# Mutating a nanobody against the thioredoxin-like protein YdbP

The target was YdbP, a thioredoxin-like protein from Bacillus subtilis. All structures and binding effects described here were predicted by computation, and none was measured in a laboratory.

Target sequence: MKKITTNEQFNELIQSDKEIIVKFYADWCPDCTRMNMFIGDILEEYNQNDWYELNKDELPDLAEKYQVMGIPSLLIFKNGEKTAHLHSANAKTPEEVTEFLSEHIS

Starting nanobody sequence: QVQLQESGGGLVQAGGSLRLSCAASGYTVSNNIMAWYRQAPGKEREFVAAIFSDGDIIYADSVKGRFTISRDNAKNTVYLQMNSLKPEDTAVYYCAAGIREGRKYTPYWGQGTQVTVSS

Folding the sequences together gives this model.
Amino acid sequence: MKKITTNEQFNELIQSDKEIIVKFYADWCPDCTRMNMFIGDILEEYNQNDWYELNKDELPDLAEKYQVMGIPSLLIFKNGEKTAHLHSANAKTPEEVTEFLSEHIS
Amino acid sequence: QVQLQESGGGLVQAGGSLRLSCAASGYTVSNNIMAWYRQAPGKEREFVAAIFSDGDIIYADSVKGRFTISRDNAKNTVYLQMNSLKPEDTAVYYCAAGIREGRKYTPYWGQGTQVTVSS
Repeated sequence: MKKITTNEQFNELIQSDKEIIVKFYADWCPDCTRMNMFIGDILEEYNQNDWYELNKDELPDLAEKYQVMGIPSLLIFKNGEKTAHLHSANAKTPEEVTEFLSEHIS
Repeated sequence: QVQLQESGGGLVQAGGSLRLSCAASGYTVSNNIMAWYRQAPGKEREFVAAIFSDGDIIYADSVKGRFTISRDNAKNTVYLQMNSLKPEDTAVYYCAAGIREGRKYTPYWGQGTQVTVSS
């Protein structure tokens, strides 16, 4: 995943006319560590999509704007708009993440 | 006031075992995430194991099958049982707890306990 480090960078990337996937994480995040352990195969399956990651502690205004309350969260953007949001409570297993992606991508 | 105190480190020969303890005060281990990290000289602190409030457990690949994390809720203590130790496991081991402060989790660390594995 490519890291987003500024608001300007984020605002440019979400204008994509193809779905992009943004993982919100934080400095201290064992739940993020758990996701990273299973996400590799999913990244391969969805390798036609652009994947980004964003540290909510570095960019708190974006986490507030898009109502990211828990971490990790996966958000999908297209044409400047959030089209889907996987809340952290539902992002614990490869099956939950894959189901979310299959429902909201394509 | 969250306080974490590690113990149980020491010098051990390769293939040996140690059990680390992390006693917590001001923080309830059963309701929260507890984790072990380690730091070898000249390296960044790396993840070892975590136990989640729902009892789910994760391990770093390098320790899976050799290390076991557990907790004793009555003693408010988390353990790391380390078996089949290798020289590569030599590090200072830290217990960690995540404290939610507003919209951010702040990690609280113990002082660390040294584990030295000789060949």

The starting design gathered framework residues Y37 and W109 and CDR3 residues A96, Y105 and P107 around target W28. Along the adjoining target helix, from P30 to M37, lay the binder's I33 (CDR1), F47 (framework), F52 and I58 (both CDR2), while its D56 formed a salt bridge with target R34. Binder R103 and K104 reached a separate patch at target K56, D57 and E64. Residues are numbered sequentially along each chain, without an antibody numbering scheme, and all mutations were in the binder.

1. The first mutant combined I33T, I57T, E101R and R103L. I33 had rested on target P30, and R103 had made a backbone hydrogen bond to target K56 and a salt bridge with target E64. I57 (CDR2) and E101 (CDR3) had no lasting contacts. Predicted binding was stronger, and this became the working design. Binder T33 still met the proline, and L103 kept the hydrogen bond without the salt bridge. These contacts did not explain the gain, and no single mutation could be credited.

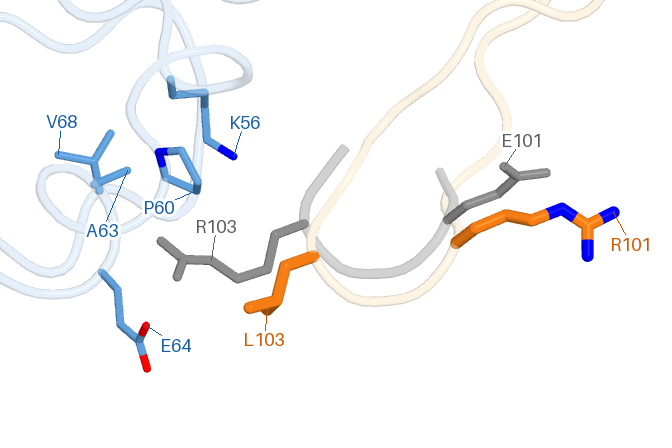
R103L and E101R, with old side chains in gray, new ones in orange, and target K56, P60, A63, E64 and V68 in blue. In every panel, a dashed line is a polar contact in that particular model; only those that persist from model to model count as bonds in the text.

2. Y105P replaced a CDR3 tyrosine that lay against target W28. Predicted affinity increased, and the mutation was kept. The proline only grazed target K56 and D57, but the nanobody shifted, bringing its R45 against target W28 and its A50 against target P30. Proline restricts the backbone, so it may have favored a loop shape that seated the rest of the binder better.

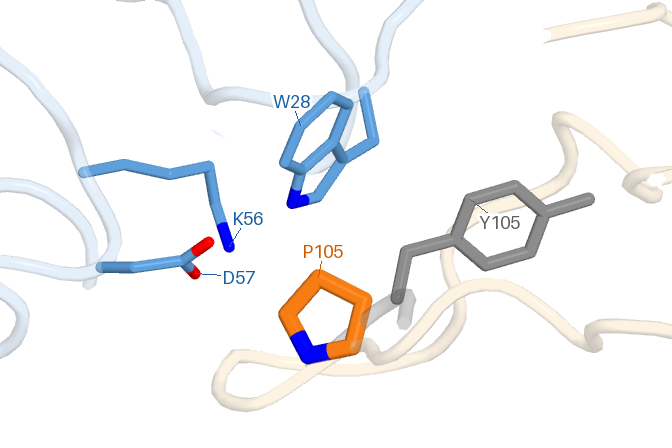
Y105P with target W28, K56 and D57.

3. M34N in CDR1 was paired with K104R in CDR3. M34 had no stable contact with the target, and K104 just brushed target K56. Predicted binding was weaker, so the working design stood. R104 formed a salt bridge with target D57 but also sat near the positive charge of target K56. The binder moved and lost its R45 and A50 contacts. Either charge repulsion or the change at position 34 could have contributed.

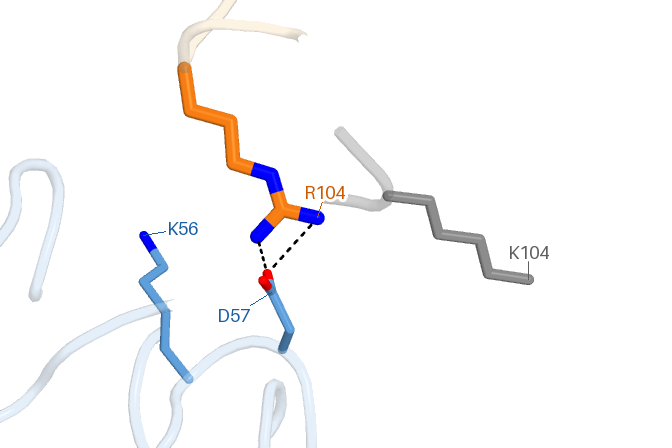
K104R with target K56 and D57, the old binder overlaid on the new pose.

4. F52I and D56Q altered CDR2, where F52 covered target P30, D31 and R34, and D56 paired with that same arginine. Predicted affinity decreased sharply, and both were discarded. No reliable binding arrangement emerged. Removing a broad aromatic ring and a complementary charge together probably undermined the hold on the helix.

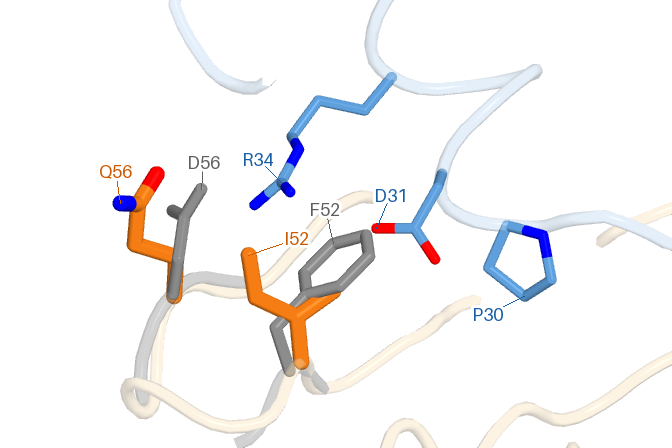
F52I and D56Q overlaid on the earlier pose, with target P30, D31 and R34.

5. I58V shortened a side chain lying across target T33, R34 and M37, while P105Y restored tyrosine where proline skimmed target K56 and D57. The pair was expected to hurt binding greatly and was dropped. V58 no longer reached target T33, and Y105 hardly met target W28. In the shifted complex, binder A96 touched that tryptophan, but the binder's R45 and A50 contacts disappeared. Thinner packing on the helix may have compounded the loss of the proline.

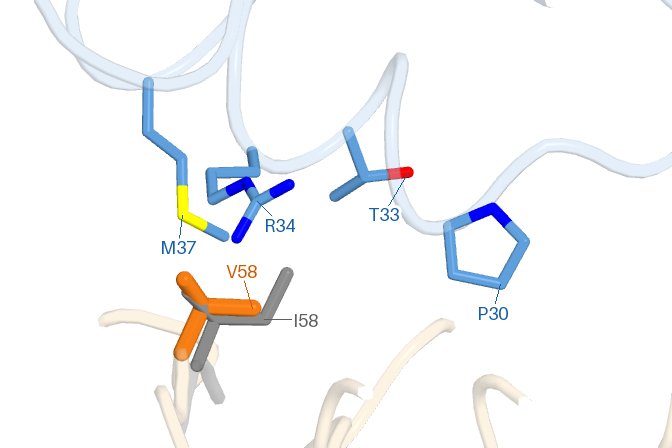
I58V with target P30, T33, R34 and M37.

6. A35R in CDR1 accompanied another try of I58V. A35 sat at the edge of target P30, and I58 spanned target T33, R34 and M37. Predicted binding was far weaker, and neither was kept. The mutant could not be placed on the target with confidence. A long, charged arginine plausibly fitted poorly where alanine had been, although its effect was not separated from the valine's.

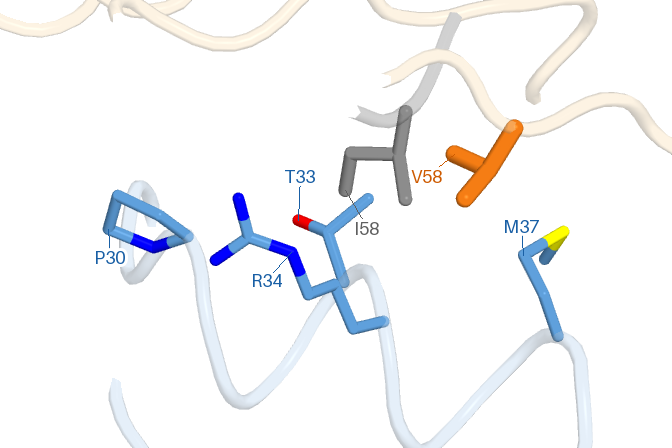
I58V beside target P30, T33, R34 and M37.

7. L103Y and P105Y put two tyrosines into CDR3. L103 had a backbone hydrogen bond to target K56 and leaned on target E64, while P105 lightly touched target K56 and D57. Predicted affinity decreased, leaving the working design unchanged. Y103 kept the hydrogen bond and spread over target A63, E64, V68 and M69. Binder Y105 and A96 met target W28, but binder R45 and A50 again lost their contacts. The wider footprint apparently did not make up for removing the proline.

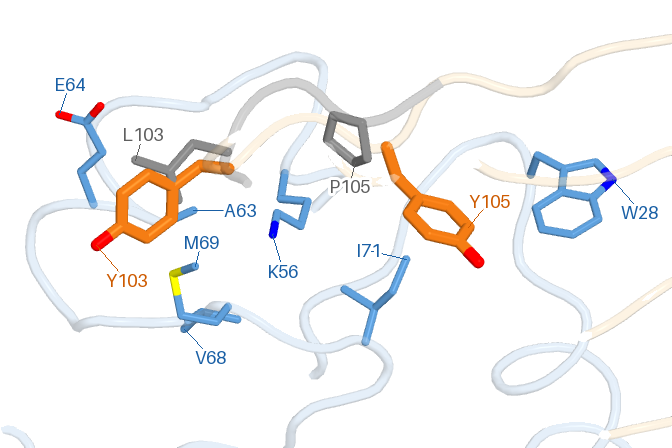
L103Y and P105Y with target residues including W28, K56, E64 and M69.

8. G98Y added a large ring at a CDR3 glycine that scarcely reached target P30. The mutation was expected to hurt and was not retained. The tyrosine made only glancing contact with target W28, C29 and P30, suggesting that it added bulk without fitting closely.

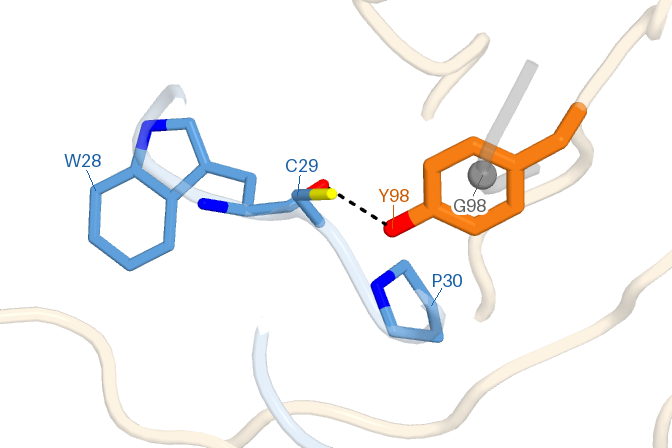
G98Y with target W28, C29 and P30.

9. M34N was tried alone, at a CDR1 position with no persistent target contact. Predicted binding was weaker, and the mutant was set aside. N34 also stayed off the target, yet the binder shifted, losing its R45 and A50 contacts while its K104 gained a salt bridge with target D57. The effect was presumably indirect, perhaps through the packing beneath CDR1, and could have accounted for the result in mutant 3.

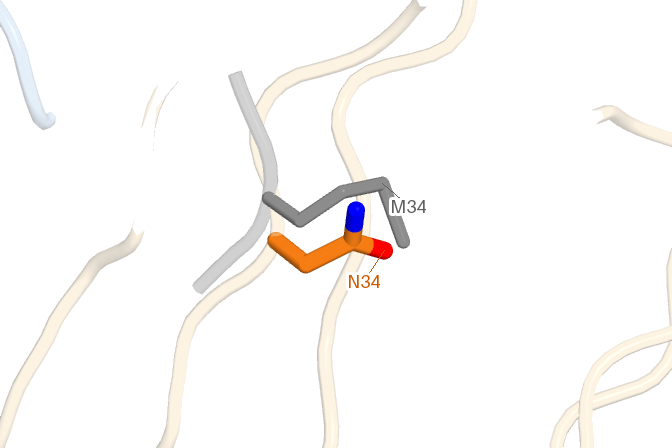
M34N, with no target residue near enough to be drawn.

10. M34N was next combined with G98I. M34 had made no steady contact, and G98 had only just reached target P30. Predicted affinity increased, and both mutations entered the working design. I98 nestled against target W28 and P30, while N34 remained out of contact. As the binder resettled, its Y37 hydrogen-bonded to the backbone of target W28, and its P105 came against that residue as its R45 left. Since M34N alone had been unfavorable, the gain pointed to G98I, at least alongside N34. The branched, nonpolar isoleucine probably fitted these two target rings better than glycine or tyrosine did.

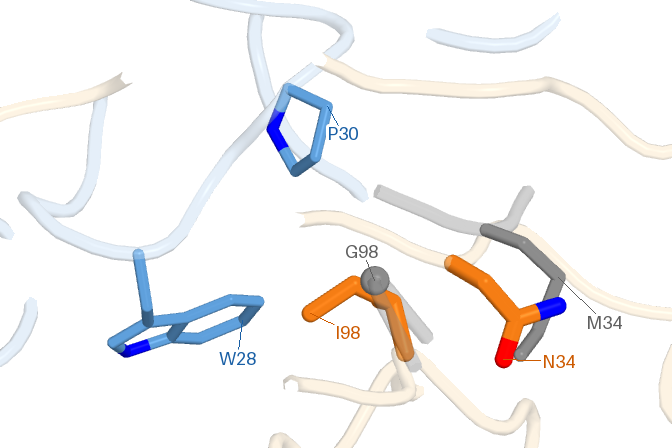
G98I and M34N with target W28 and P30.

11. T33L enlarged the binder's CDR1 residue resting on target P30. Predicted binding was much weaker, so threonine stayed. Leucine touched the same proline, and the contacts offered no explanation. Isoleucine had also reached it in the starting design, so a preference for side chains that branch next to the backbone was possible but unproven.

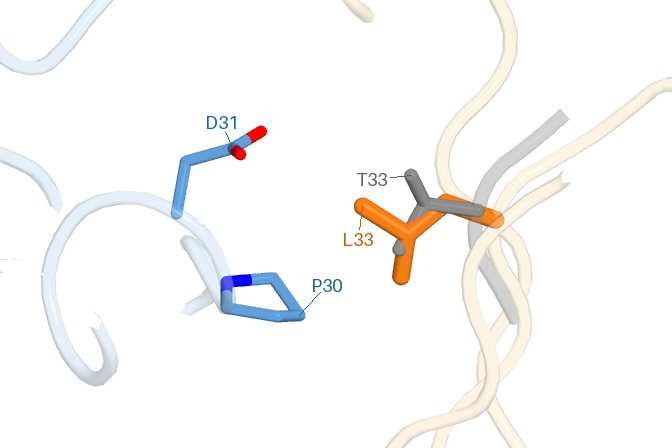
T33L with target P30 and D31.

12. This mutant carried A35Y, I58M, I98L and P107L. A35 bordered target P30, I58 lay along target T33, R34 and M37, I98 met target W28 and P30, and P107 pressed on target W28. Predicted affinity decreased steeply, and the set was rejected. No dependable complex was obtained. Reshaping the surfaces facing both the helix and the tryptophan may have spoiled the fit, but no one mutation could be blamed.

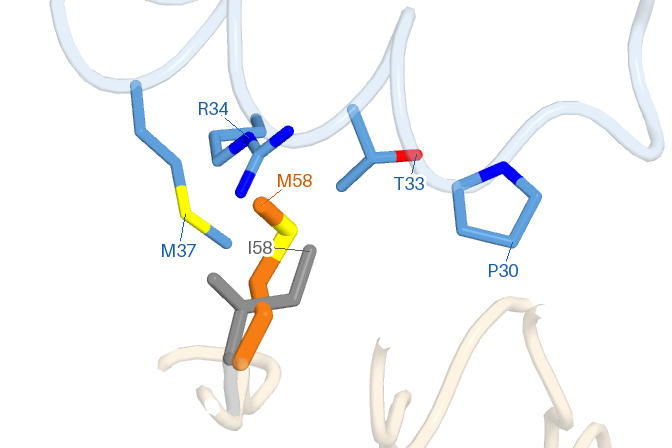
I58M overlaid on the earlier pose, with target P30, T33, R34 and M37.

13. A35V, A50V, F52L and I98F changed residues surrounding target P30, which A35 touched only lightly. F52 also contacted target D31 and R34, and I98 contacted target W28. The combination was expected to hurt severely and was not carried forward. Its position on the target was uncertain. All the replacements were nonpolar, which suggested that shape mattered here as well as hydrophobicity.

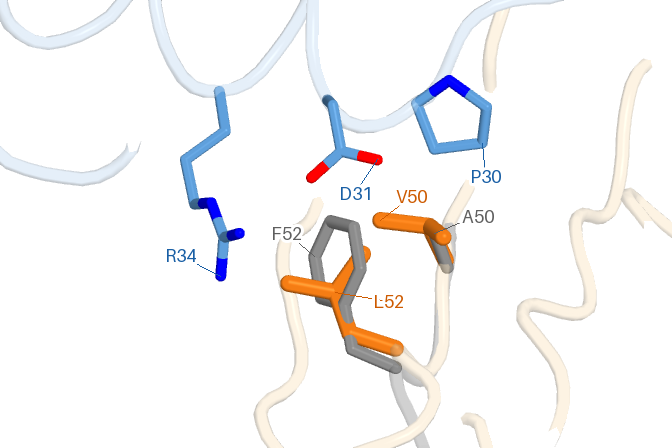
F52L and A50V overlaid on the earlier pose, with target P30, D31 and R34.

14. Y59N replaced a CDR2 tyrosine in marginal contact with target M37. Predicted binding was about the same, and the working design kept tyrosine. Asparagine brushed the methionine just as lightly, so the ring seemed to contribute little to the interface.

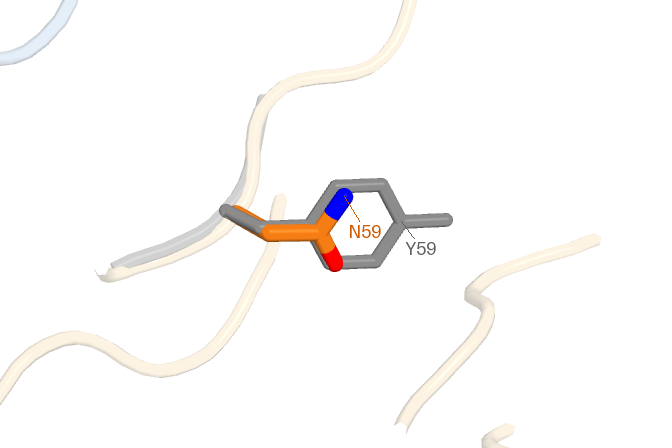
Y59N, with no target residue close enough to show.

15. F52S removed the CDR2 ring covering target P30, D31 and R34. Predicted affinity decreased greatly, and phenylalanine was retained. The mutant had no convincing bound position. This single change isolated the importance of F52: a small, polar serine probably could not replace its broad packing against the proline and the arginine's side chain.

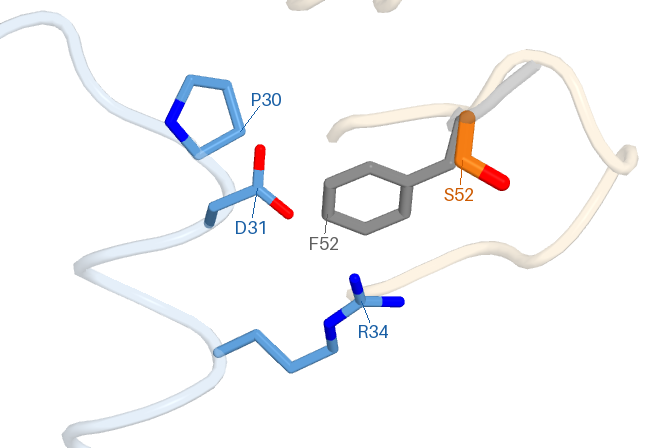
F52S overlaid on the earlier pose, with target P30, D31 and R34.

16. D56F and P107L changed the CDR2 salt-bridge partner of target R34 and a CDR3 proline lying on target W28. Predicted binding was far weaker, and both were discarded. No trustworthy placement was found. The missing negative charge, a less constrained loop, or both could have been responsible.

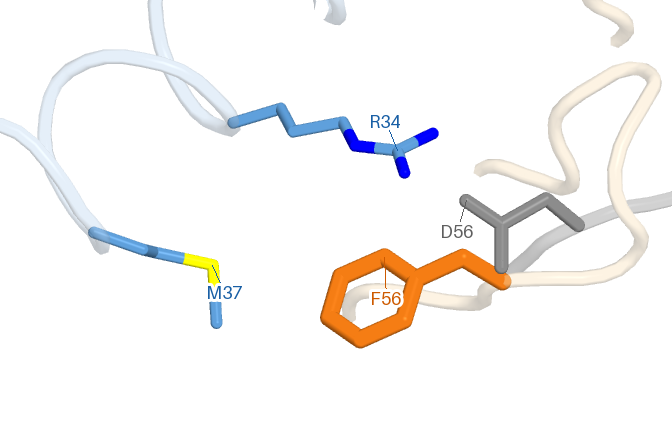
D56F with target R34 and M37.

17. K104R was tried alone, at a CDR3 lysine that by then grazed target M69. Predicted affinity was essentially unchanged, so lysine stayed. Arginine lay more fully against the methionine, but this peripheral contact appeared to add little.

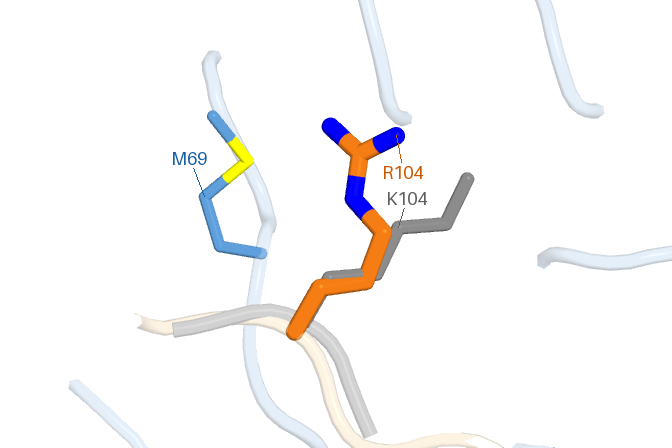
K104R with target M69.

18. R100F exchanged a charged CDR3 residue with no regular target contact for an aromatic one. It was expected neither to help nor to hurt and was not adopted. Phenylalanine found no steady partner either, which likely explained why so different a side chain was tolerated.

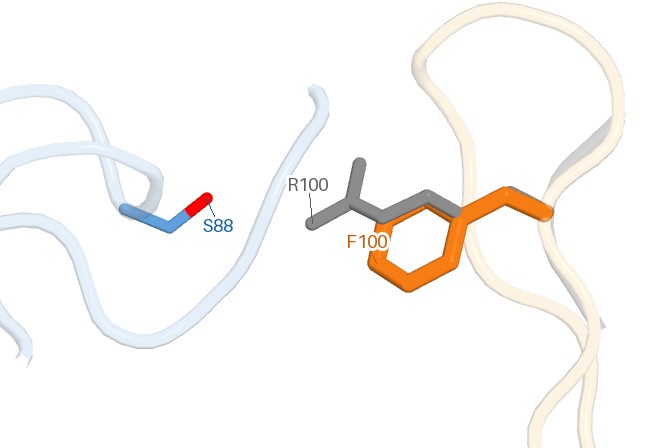
R100F with target S88.

The best design overall was mutant 10, which carried I33T, M34N, I57T, G98I, E101R, R103L and Y105P. Its predicted binding was far stronger than that of the starting design, and its interface was modelled with confidence.

Final nanobody sequence: QVQLQESGGGLVQAGGSLRLSCAASGYTVSNNTNAWYRQAPGKEREFVAAIFSDGDTIYADSVKGRFTISRDNAKNTVYLQMNSLKPEDTAVYYCAAIIRRGLKPTPYWGQGTQVTVSS

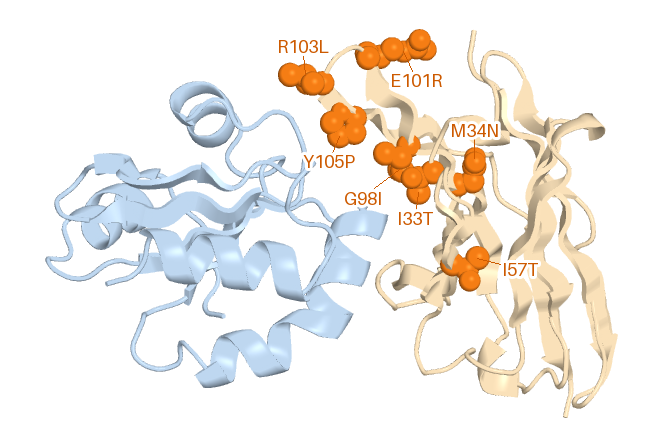
The final complex, with the target in pale blue, the binder in pale orange, and side chains that differ from the start as orange spheres.

The predictions favored a binder that fitted closely around target W28 and P30. Isoleucine at binder position 98 bridged the two, while binder Y37, P105, P107 and W109 surrounded the tryptophan and Y37 hydrogen-bonded to its backbone. Proline was preferred to tyrosine at 105. Beside target P30, the favored design had small residues at binder T33, A35 and A50.

Along the helix, the predictions favored aromatic F52 over target P30, D31 and R34. They also supported acidic D56 opposite target R34 and nonpolar I58 across target T33, R34 and M37, although those two were changed only alongside other mutations. Binder F47 on target T33 and binder L103 on target M69 completed the interface.

The single mutations to avoid were F52S, T33L, G98Y and M34N without G98I. Combinations that enlarged binder A35 or replaced binder P107 were also strongly disfavored, while the changes tried at binder positions 59, 100 and 104 made little difference on their own. Predicted affinity appeared to depend more on a close fit at the target's tryptophan and helix than on added contacts at the rim.